Researcher: The target is a STAS/SEC14 domain-containing protein from an unclassified Pseudoalteromonas: MFKPHGEWFYKISPPCVFIEFRGCVNKEAFVDFTNKIADEITGNSIKNLHHLIINVKQFELATAESVHIAKAYFETVKSRGYKQVDYVAPNSVAQSLIESVWKDSGLKVTFHKDINSFLEINPQCEEMRAWLESAT

The starting binder is a nanobody, numbered sequentially along its chain, as is the target: QVQLQESGGGLVQAGGSLRLSCAASGSTFIFRRMGWYRQAPGKLRELVAAIKFNGSTKYADSVKGRFTISRDNAKNTVYLQMNSLKAEDTAVYYCNAELAGLGPPIKYWGQGTQVTVSS

Computed backbone of the complex, before any changes:
């Protein structure tokens, strides 16, 4: 087992889950992320989560192993009740990777150039601007 | 579609040993927790042993020192080595696995394997 590599941050503000991935994310970091967020949801009895917002401005790469795991993991997202997925600031390599990860999920994934573009379409998320910008 | 397949159950004399295996198929998931539960006739299903992805373990008091749980993360397989078996260990043993996620953990169960300990 390798040590976690890459960084992740999240904030839950129902119905939204905001996530940031930075750097080169390996399998161990992804598994740690999934465990931490599940513990918070369960421990606080959080319900009615429908919208994922994932900031990838500082994301560089994911290992092939972590991509395989992410594909399987994200295939469960629709059955959990999520209906909308937005990615913020992917580079072209990241966008291709993300499209591969979500290919068989049954969910529409929308890409936004930056935080401003995302908030123009999703003004209900405006109060999260400071969090989205500080995570960069 | 995740399926858990148990094996290794059967009939054994008291004092004997059995090794149960449970393999998960149909996904590349890394389960945060895998384990074994058992249910004897007329009793509630009870935890026997559990093991987390990081290797930490938990055992029911009634099996401590006699049973050992282990997992092979590469094979998505959990094992239960059962030594010094007693008649009261007779039960159907169920494999369980939990998947962390963006909601309540998803729990998967096997169909069960019978363990019968004759006195």
């Amino acid at each position: 087992m390798f040590k976690p590599h890459g960084e992740w941050f999240y904030k839950i503000s129902p119905p939204c889950v905001f996530i940031e991935f930075r750097g080169c994310v390996n399998k161990e970091a992804f598994v740690d992320f999934t465990n931490k967020i599940a513990d918070e949801i369960t421990g606080n009895s959080i319900k009615n989560l429908h919208h994922l917002i994932i900031n990838v401005k500082q994301f560089e790469l994911a290992t092939a192993e972590s991509v395989h795991i992410a594909k399987a993991y994200f295939e469960t997202v629709k059955s959990r009740g999520y209906k909308q997925v937005d990615y913020v600031a992917p580079n072209s390599v990241a966008q291709s990777l993300i499209e591969s990860v979500w290919k068989d999920s049954g969910l529409k994934v929308t890409f936004h150039k930056d935080i401003n573009s995302f908030l123009e379409i999703n003004p209900q998320c405006e109060e999260m601007r400071a969090w989205l910008e500080s995570a960069t | 579609q995740v399926q858990l397949q148990e094996s290794g159950g059967g009939l054994v004399q008291a004092g004997g040993s059995l090794r149960l295996s449970c393999a998960a198929s149909g996904s590349t998931f890394i389960f945060r927790r895998m384990g074994w539960y058992r249910q004897a006739p007329g009793k509630l299903r009870e935890l026997v042993a559990a093991i987390k992805f990081n290797g930490s373990t938990k055992y029911a008091d009634s099996v401590k020192g006699r049973f050992t749980i282990s997992r092979d993360n590469a094979k998505n397989t959990v094992y239960l080595q059962m030594n010094s078996l007693k008649a009261e260990d007779t039960a159907v043993y169920y494999c369980n696995a939990e998947l962390a996620g963006l909601g309540p953990p998803i729990k998967y169960w096997g169909q069960g394997t019978q363990v019968t300990v004759s006195s």

Modeller: All structures and binding effects here are computed, not measured.

Researcher: What does A100P/L102Y/G103S do in the binder's CDR3?

Modeller: Predicted binding is far weaker, so the starting design remains the template. Originally, A100 rests against target T34 and N35, while L102 sits among target I37, L52, Y73 and Y82, with a backbone hydrogen bond to Y82. The variant has no reliable pose. Tyrosine may crowd that pocket, or the other substitutions may distort the loop.

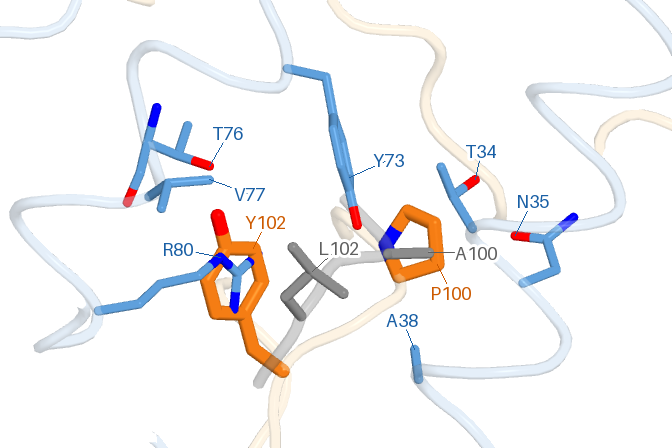
L102Y and A100P are overlaid on the template's pose near target T34, N35 and Y73, with old side chains gray, new ones orange and target residues blue. Throughout, dashed lines are the polar contacts of just the one model drawn; only those that persist from model to model count as bonds in the text.

Researcher: And A100P/G103R/I106T?

Modeller: It comes out far behind in the prediction and cannot be placed with confidence. In the template, G103 grazes target A38, I41 and R80, and I106 lies against target T76 and R80. Keeping L102 is evidently not enough when the loop around it changes this much.

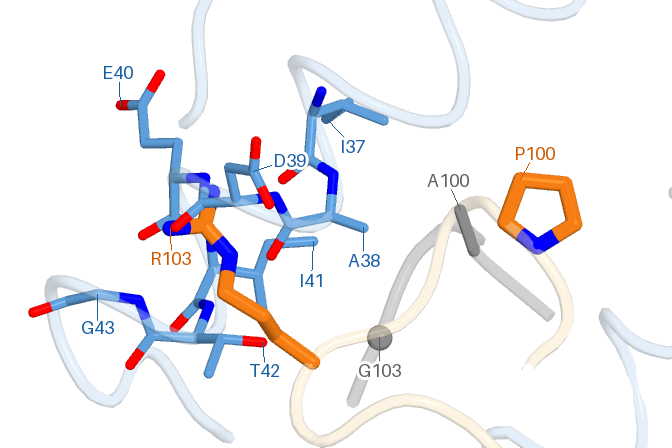
G103R and A100P are overlaid on the template's pose near target A38, D39 and I41.

Researcher: What about F29G/K52N, in CDR1 and CDR2?

Modeller: Predicted binding is stronger, and this design becomes the template. F29 leaned on target A72, which glycine hardly reaches, and neither residue at binder position 52 makes steady contact. Binder I30 trades target K27 for F30, A100 trades target T34 for Y73, and the G101 backbone gains a hydrogen bond to that tyrosine. Removing the ring may let the loops settle differently, though K52N could also contribute.

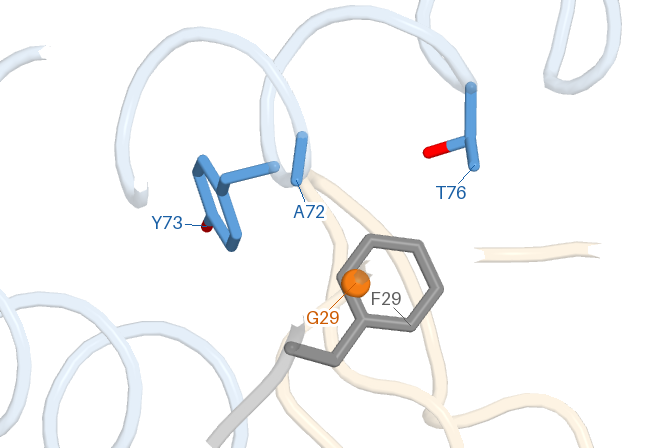
F29G is shown beside target A72, Y73 and T76.

Researcher: How does T28S/L99F/G103D fare on that template?

Modeller: It is predicted to weaken binding greatly, leaving no dependable pose. The old residues make only glancing contacts: T28 with target A72, L99 with target T76 and R80, and G103 with target I41 and R80. Aspartate might seem a partner for that arginine, but glycine may supply a backbone shape or close fit the loop needs.

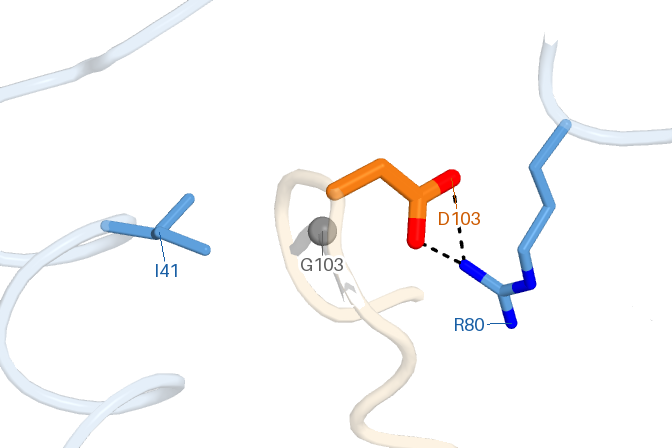
G103D is shown with target I41 and R80.

Researcher: What happens with S56D/A100I/G103R?

Modeller: Predicted binding is much weaker, and the binder's placement is uncertain. S56 in CDR2 has no steady contact to lose, whereas A100 touches target Y73. Arginine at 103 would bring bulk and positive charge near target R80, so the CDR3 substitutions seem the likelier cause.

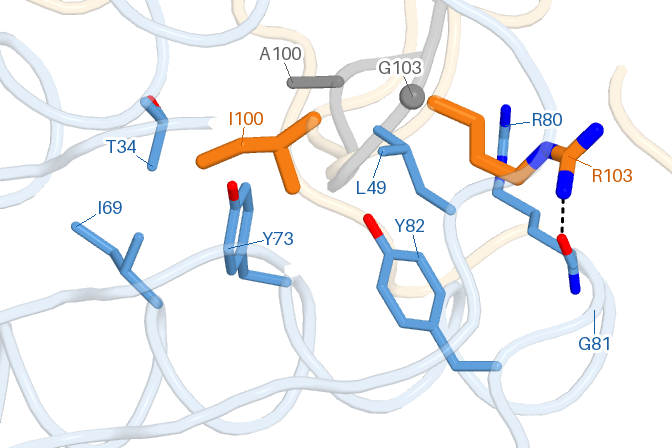
A100I and G103R appear among target T34, Y73, R80 and Y82.

Researcher: And T28M/I30T/G101H?

Modeller: This design falls far behind in the prediction, without a credible pose. The template's I30 nestles against target F30, I69 and Y73, a hydrophobic patch that the smaller, polar threonine would probably cover less well. Histidine could also disturb the hydrogen bond from the G101 backbone to target Y73.

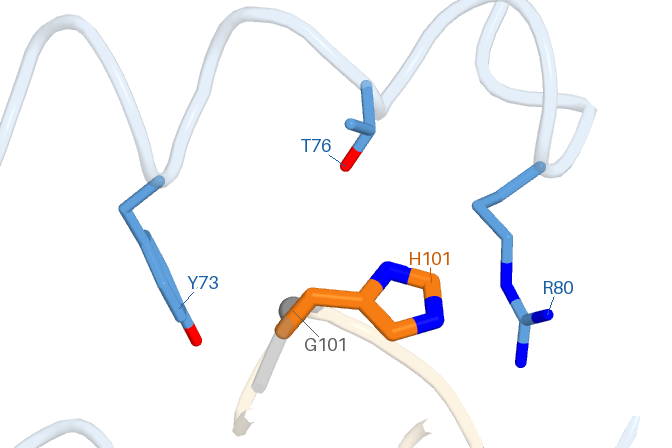
G101H is shown near target Y73, T76 and R80.

Researcher: What does G29R/G103I/I106M give?

Modeller: Far weaker predicted binding, with no trustworthy pose. Beforehand, G29 skims target A72, G103 skims target I41 and R80, and I106 rests on that arginine. Both glycines acquire large side chains, and their sparse contacts need not mean there is room to fill.

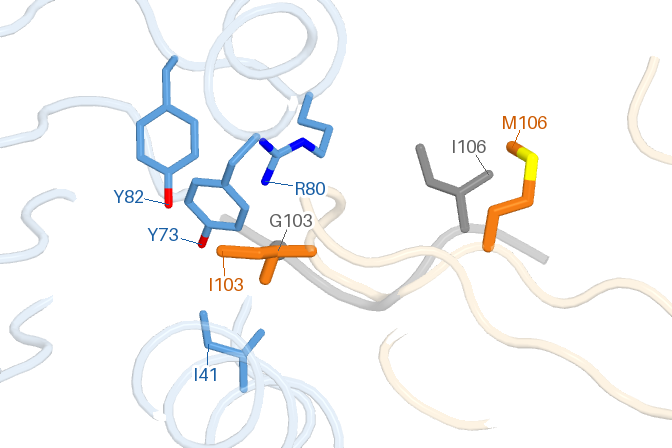
G103I and I106M appear with target I41, Y73, R80 and Y82.

Researcher: How about R32F/L99P/G103F?

Modeller: The combination is predicted to weaken binding sharply, and no clear pose emerges. R32 in CDR1 forms a salt bridge with target D39, which phenylalanine cannot preserve. Proline at 99 and a ring at 103 could also reshape CDR3, so there are several plausible causes.

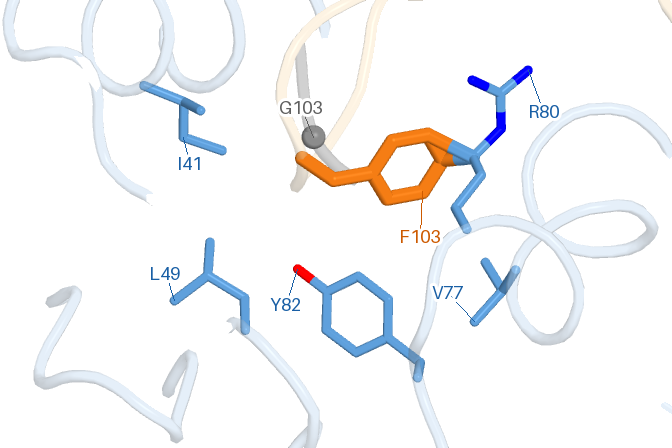
G103F is shown among target I41, L49, V77, R80 and Y82.

Researcher: What is the effect of G29F/P104I?

Modeller: Predicted binding is weaker. The restored F29 meets target A72 and T76, and T28 gains target H68. However, I30 loses target F30, and both A100 and G101 lose their contacts with target Y73, reversing gains that accompanied F29G/K52N. I104 keeps proline's backbone hydrogen bond to target R80 but loses its packing against I41. Either substitution could be responsible.

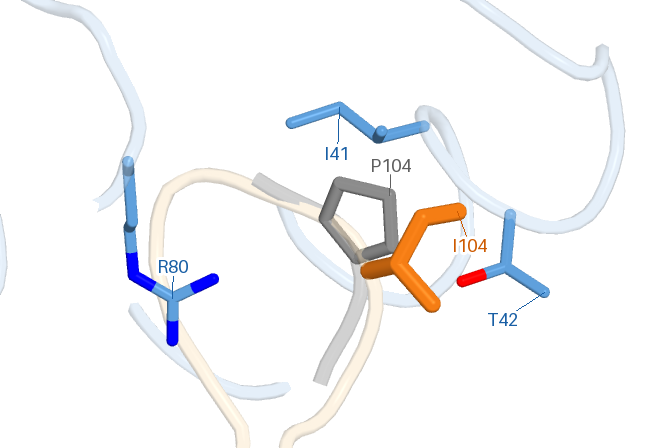
P104I is shown beside target I41, T42 and R80.

Researcher: And R32F/G103D?

Modeller: It lands far behind in the prediction, with no reliable placement. It removes both the positive charge paired with target D39 and the glycine beside target I41 and R80. Each substitution has appeared in another design that lost its pose, so their effects cannot be separated.

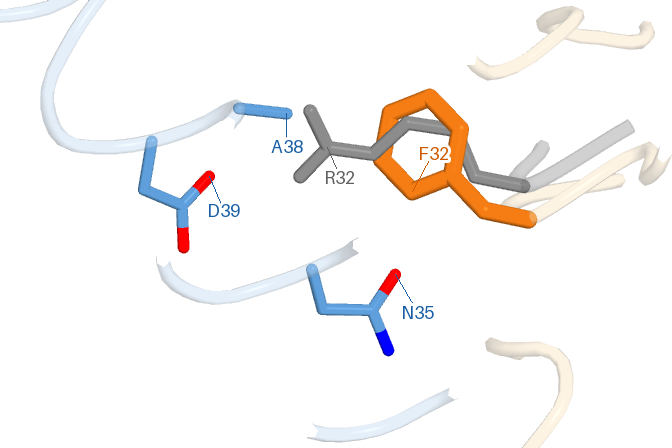
R32F is shown near target N35, A38 and D39.

Researcher: What comes of F53Y/P104E/K107D?

Modeller: Predicted binding is about the same, so the template stays. Tyrosine at 53 lies against target V31 as phenylalanine did. E104 retains the backbone hydrogen bond to target R80 and exchanges packing against target I41 for a salt bridge with target K47. Position 107 has no steady contact either way. Binder I30 and R32 also pick up target T34 and A38, respectively, without a net benefit.

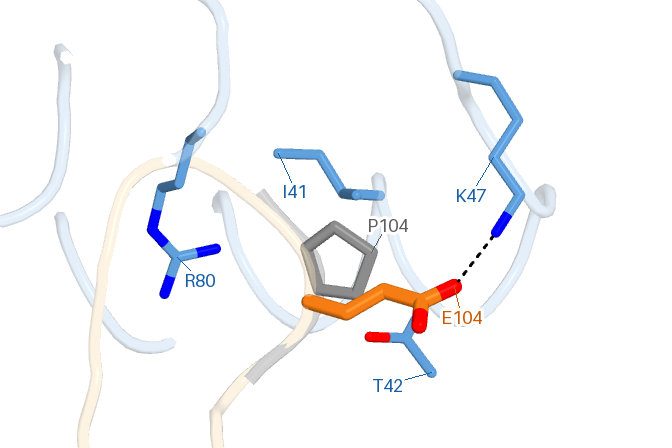
P104E appears with target I41, T42, K47 and R80.

Researcher: What about T28S/G29V/I30L, all in CDR1?

Modeller: These are predicted to weaken binding. S28 brushes target H68 instead of A72, which V29 now contacts. L30 keeps target I69 but loses target F30 and Y73, suggesting that isoleucine's shape fits better. In CDR3, G103 gains a backbone hydrogen bond to target R80, while A100 loses target Y73 and P104 loses target I41.

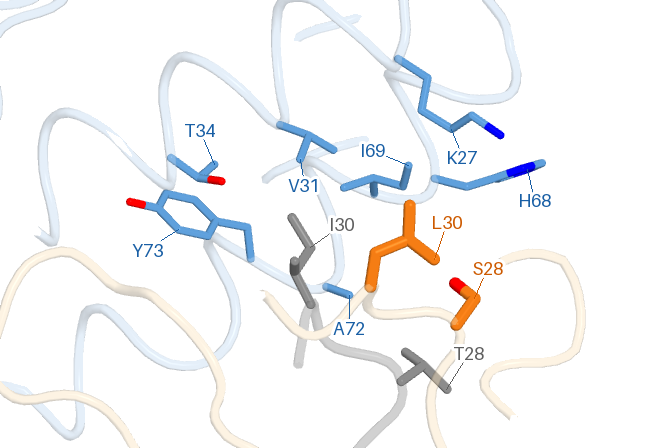
I30L and T28S are shown near target H68, I69, A72 and Y73.

Researcher: And I30L/G103P?

Modeller: Predicted binding is far weaker, with no convincing pose. The template's I30 covers the patch around target I69, and G103 lies by target I41 and R80. Because the previous design kept a pose with I30L, I suspect the replacement of flexible glycine with rigid proline more.

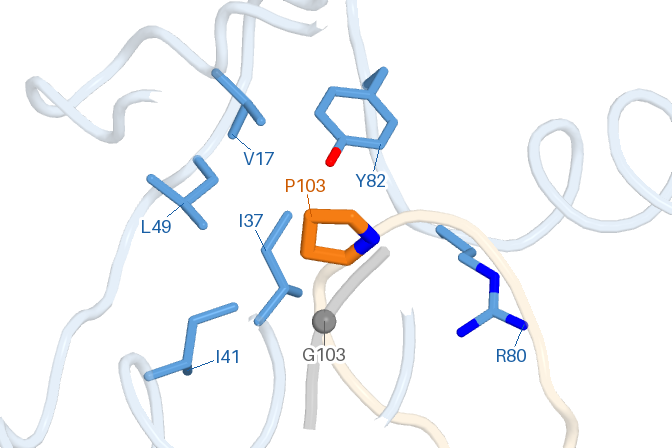
G103P is shown among target I37, I41, R80 and Y82.

Researcher: How does R32W/G101Q/L102V do?

Modeller: It comes out a long way behind in the prediction, its pose unresolved. Tryptophan cannot keep the salt bridge to target D39, and glutamine may upset the backbone hydrogen bond to target Y73. Valine is shorter than L102, which reaches target I37, L52, Y73, F74 and Y82, so it may underfill that pocket.

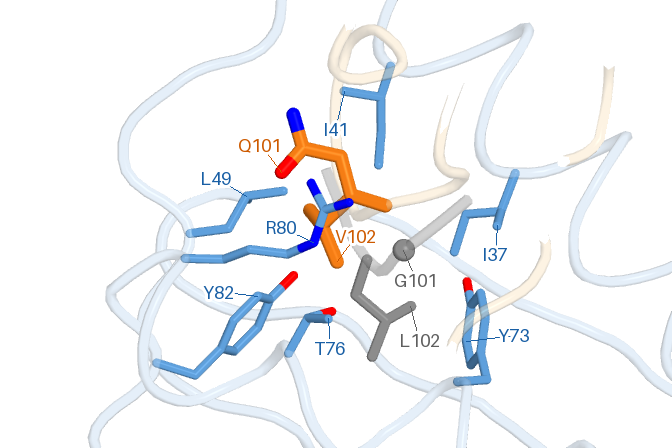
L102V and G101Q are overlaid on the template's pose near target I37, Y73 and Y82.

Researcher: What happens with G29A/F53L/A100L?

Modeller: This design comes out ahead in the prediction and becomes the template. L100 spans target T34 and Y73, where alanine reached only the tyrosine. L53 maintains the contact with target V31, and A29 has no steady partner. I30 trades target F30 for A72 and R32 gains target A38, while G101 loses its hydrogen bond to target Y73 and L102 loses target F74. Leucine at 100 plausibly fills the space between the target's helices better, but its effect is not isolated.

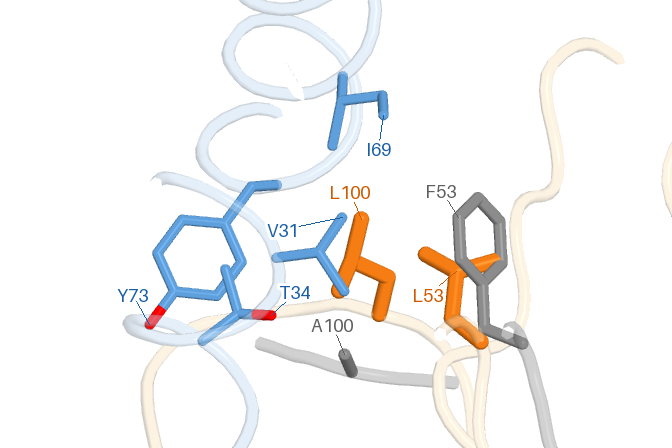
A100L and F53L appear with target V31, T34, I69 and Y73.

Researcher: What does L53Y/L99E do from there?

Modeller: Predicted binding is much weaker. Y53 keeps target V31 and adds I69, while E99 replaces leucine's backbone hydrogen bond to target R80 with a salt bridge. Those contacts do not explain the drop. Tyrosine at 53 was tolerated in an earlier combination, so glutamate is more suspect, perhaps because removing water from its charge is costly.

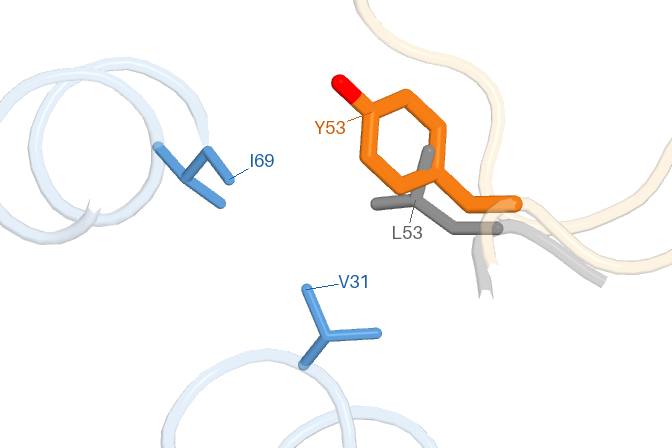
L53Y is shown beside target V31 and I69.

Researcher: And A29F/F31I?

Modeller: The pair is predicted to weaken binding. Neither binder position contacts the target steadily, before or after. Elsewhere, R32 gains a hydrogen bond to target N35, and L99 loses its backbone hydrogen bond to target R80. The effect may be indirect, through the shape of CDR1.

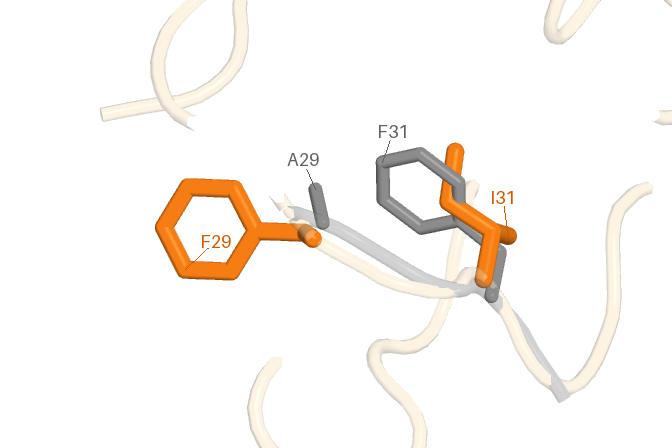
A29F and F31I are shown with no target residue close enough to draw.

Researcher: What about F31I/L53Y/L99E?

Modeller: It falls far behind in the prediction. Binder position 31 still lacks steady contact and Y53 still meets target V31, but the pose shifts, and E99 scarcely reaches target R80, leucine's hydrogen-bond partner. I30 moves from target A72 to T34, L100 exchanges target Y73 for N35, and R32 loses target A38, although G101 regains its hydrogen bond to target Y73. This again counts against L53Y/L99E without separating the two.

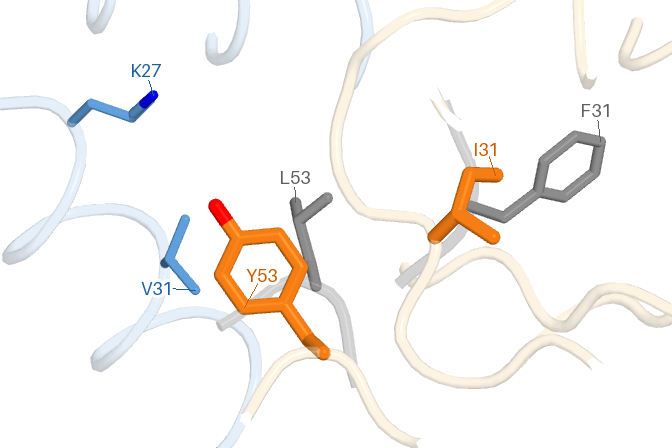
L53Y and F31I are shown with target K27 and V31.

Researcher: Which design is best overall?

Modeller: The one carrying F29A/K52N/F53L/A100L relative to the start: QVQLQESGGGLVQAGGSLRLSCAASGSTAIFRRMGWYRQAPGKLRELVAAINLNGSTKYADSVKGRFTISRDNAKNTVYLQMNSLKAEDTAVYYCNAELLGLGPPIKYWGQGTQVTVSS

Its predicted binding is far stronger than the starting design's, with moderate confidence in the modelled interface.

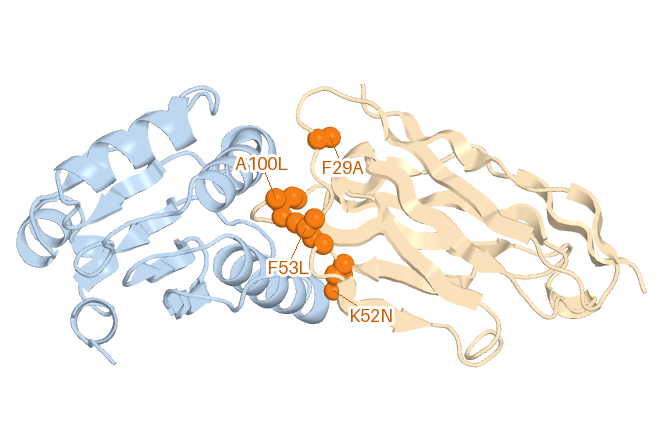
The whole final complex shows the target in pale blue and the binder in pale orange, with side chains that differ from the start as orange spheres.

Researcher: What does this target want from a binder?

Modeller: The predictions favor aliphatic side chains against its hydrophobic, largely helical surface. In CDR3, L102 occupies the pocket of target I37, L52, Y73 and Y82, and L100 spans target T34 and Y73. Binder I30 covers target I69 and A72, and L53 meets target V31. Polar contacts complete the site: binder R32 and R33 form salt bridges with target D39, while target R80 hydrogen-bonds to the backbones of L99 and P104 and lies against I106.

They also favor a small residue at binder position 29 and glycine at 103. Every design replacing G103 loses a reliable pose, as do those replacing R32, G101 or L102, though always alongside other substitutions. Avoid those changes and the L53Y/L99E pair, and do not assume that an added contact, even a salt bridge, means stronger predicted binding.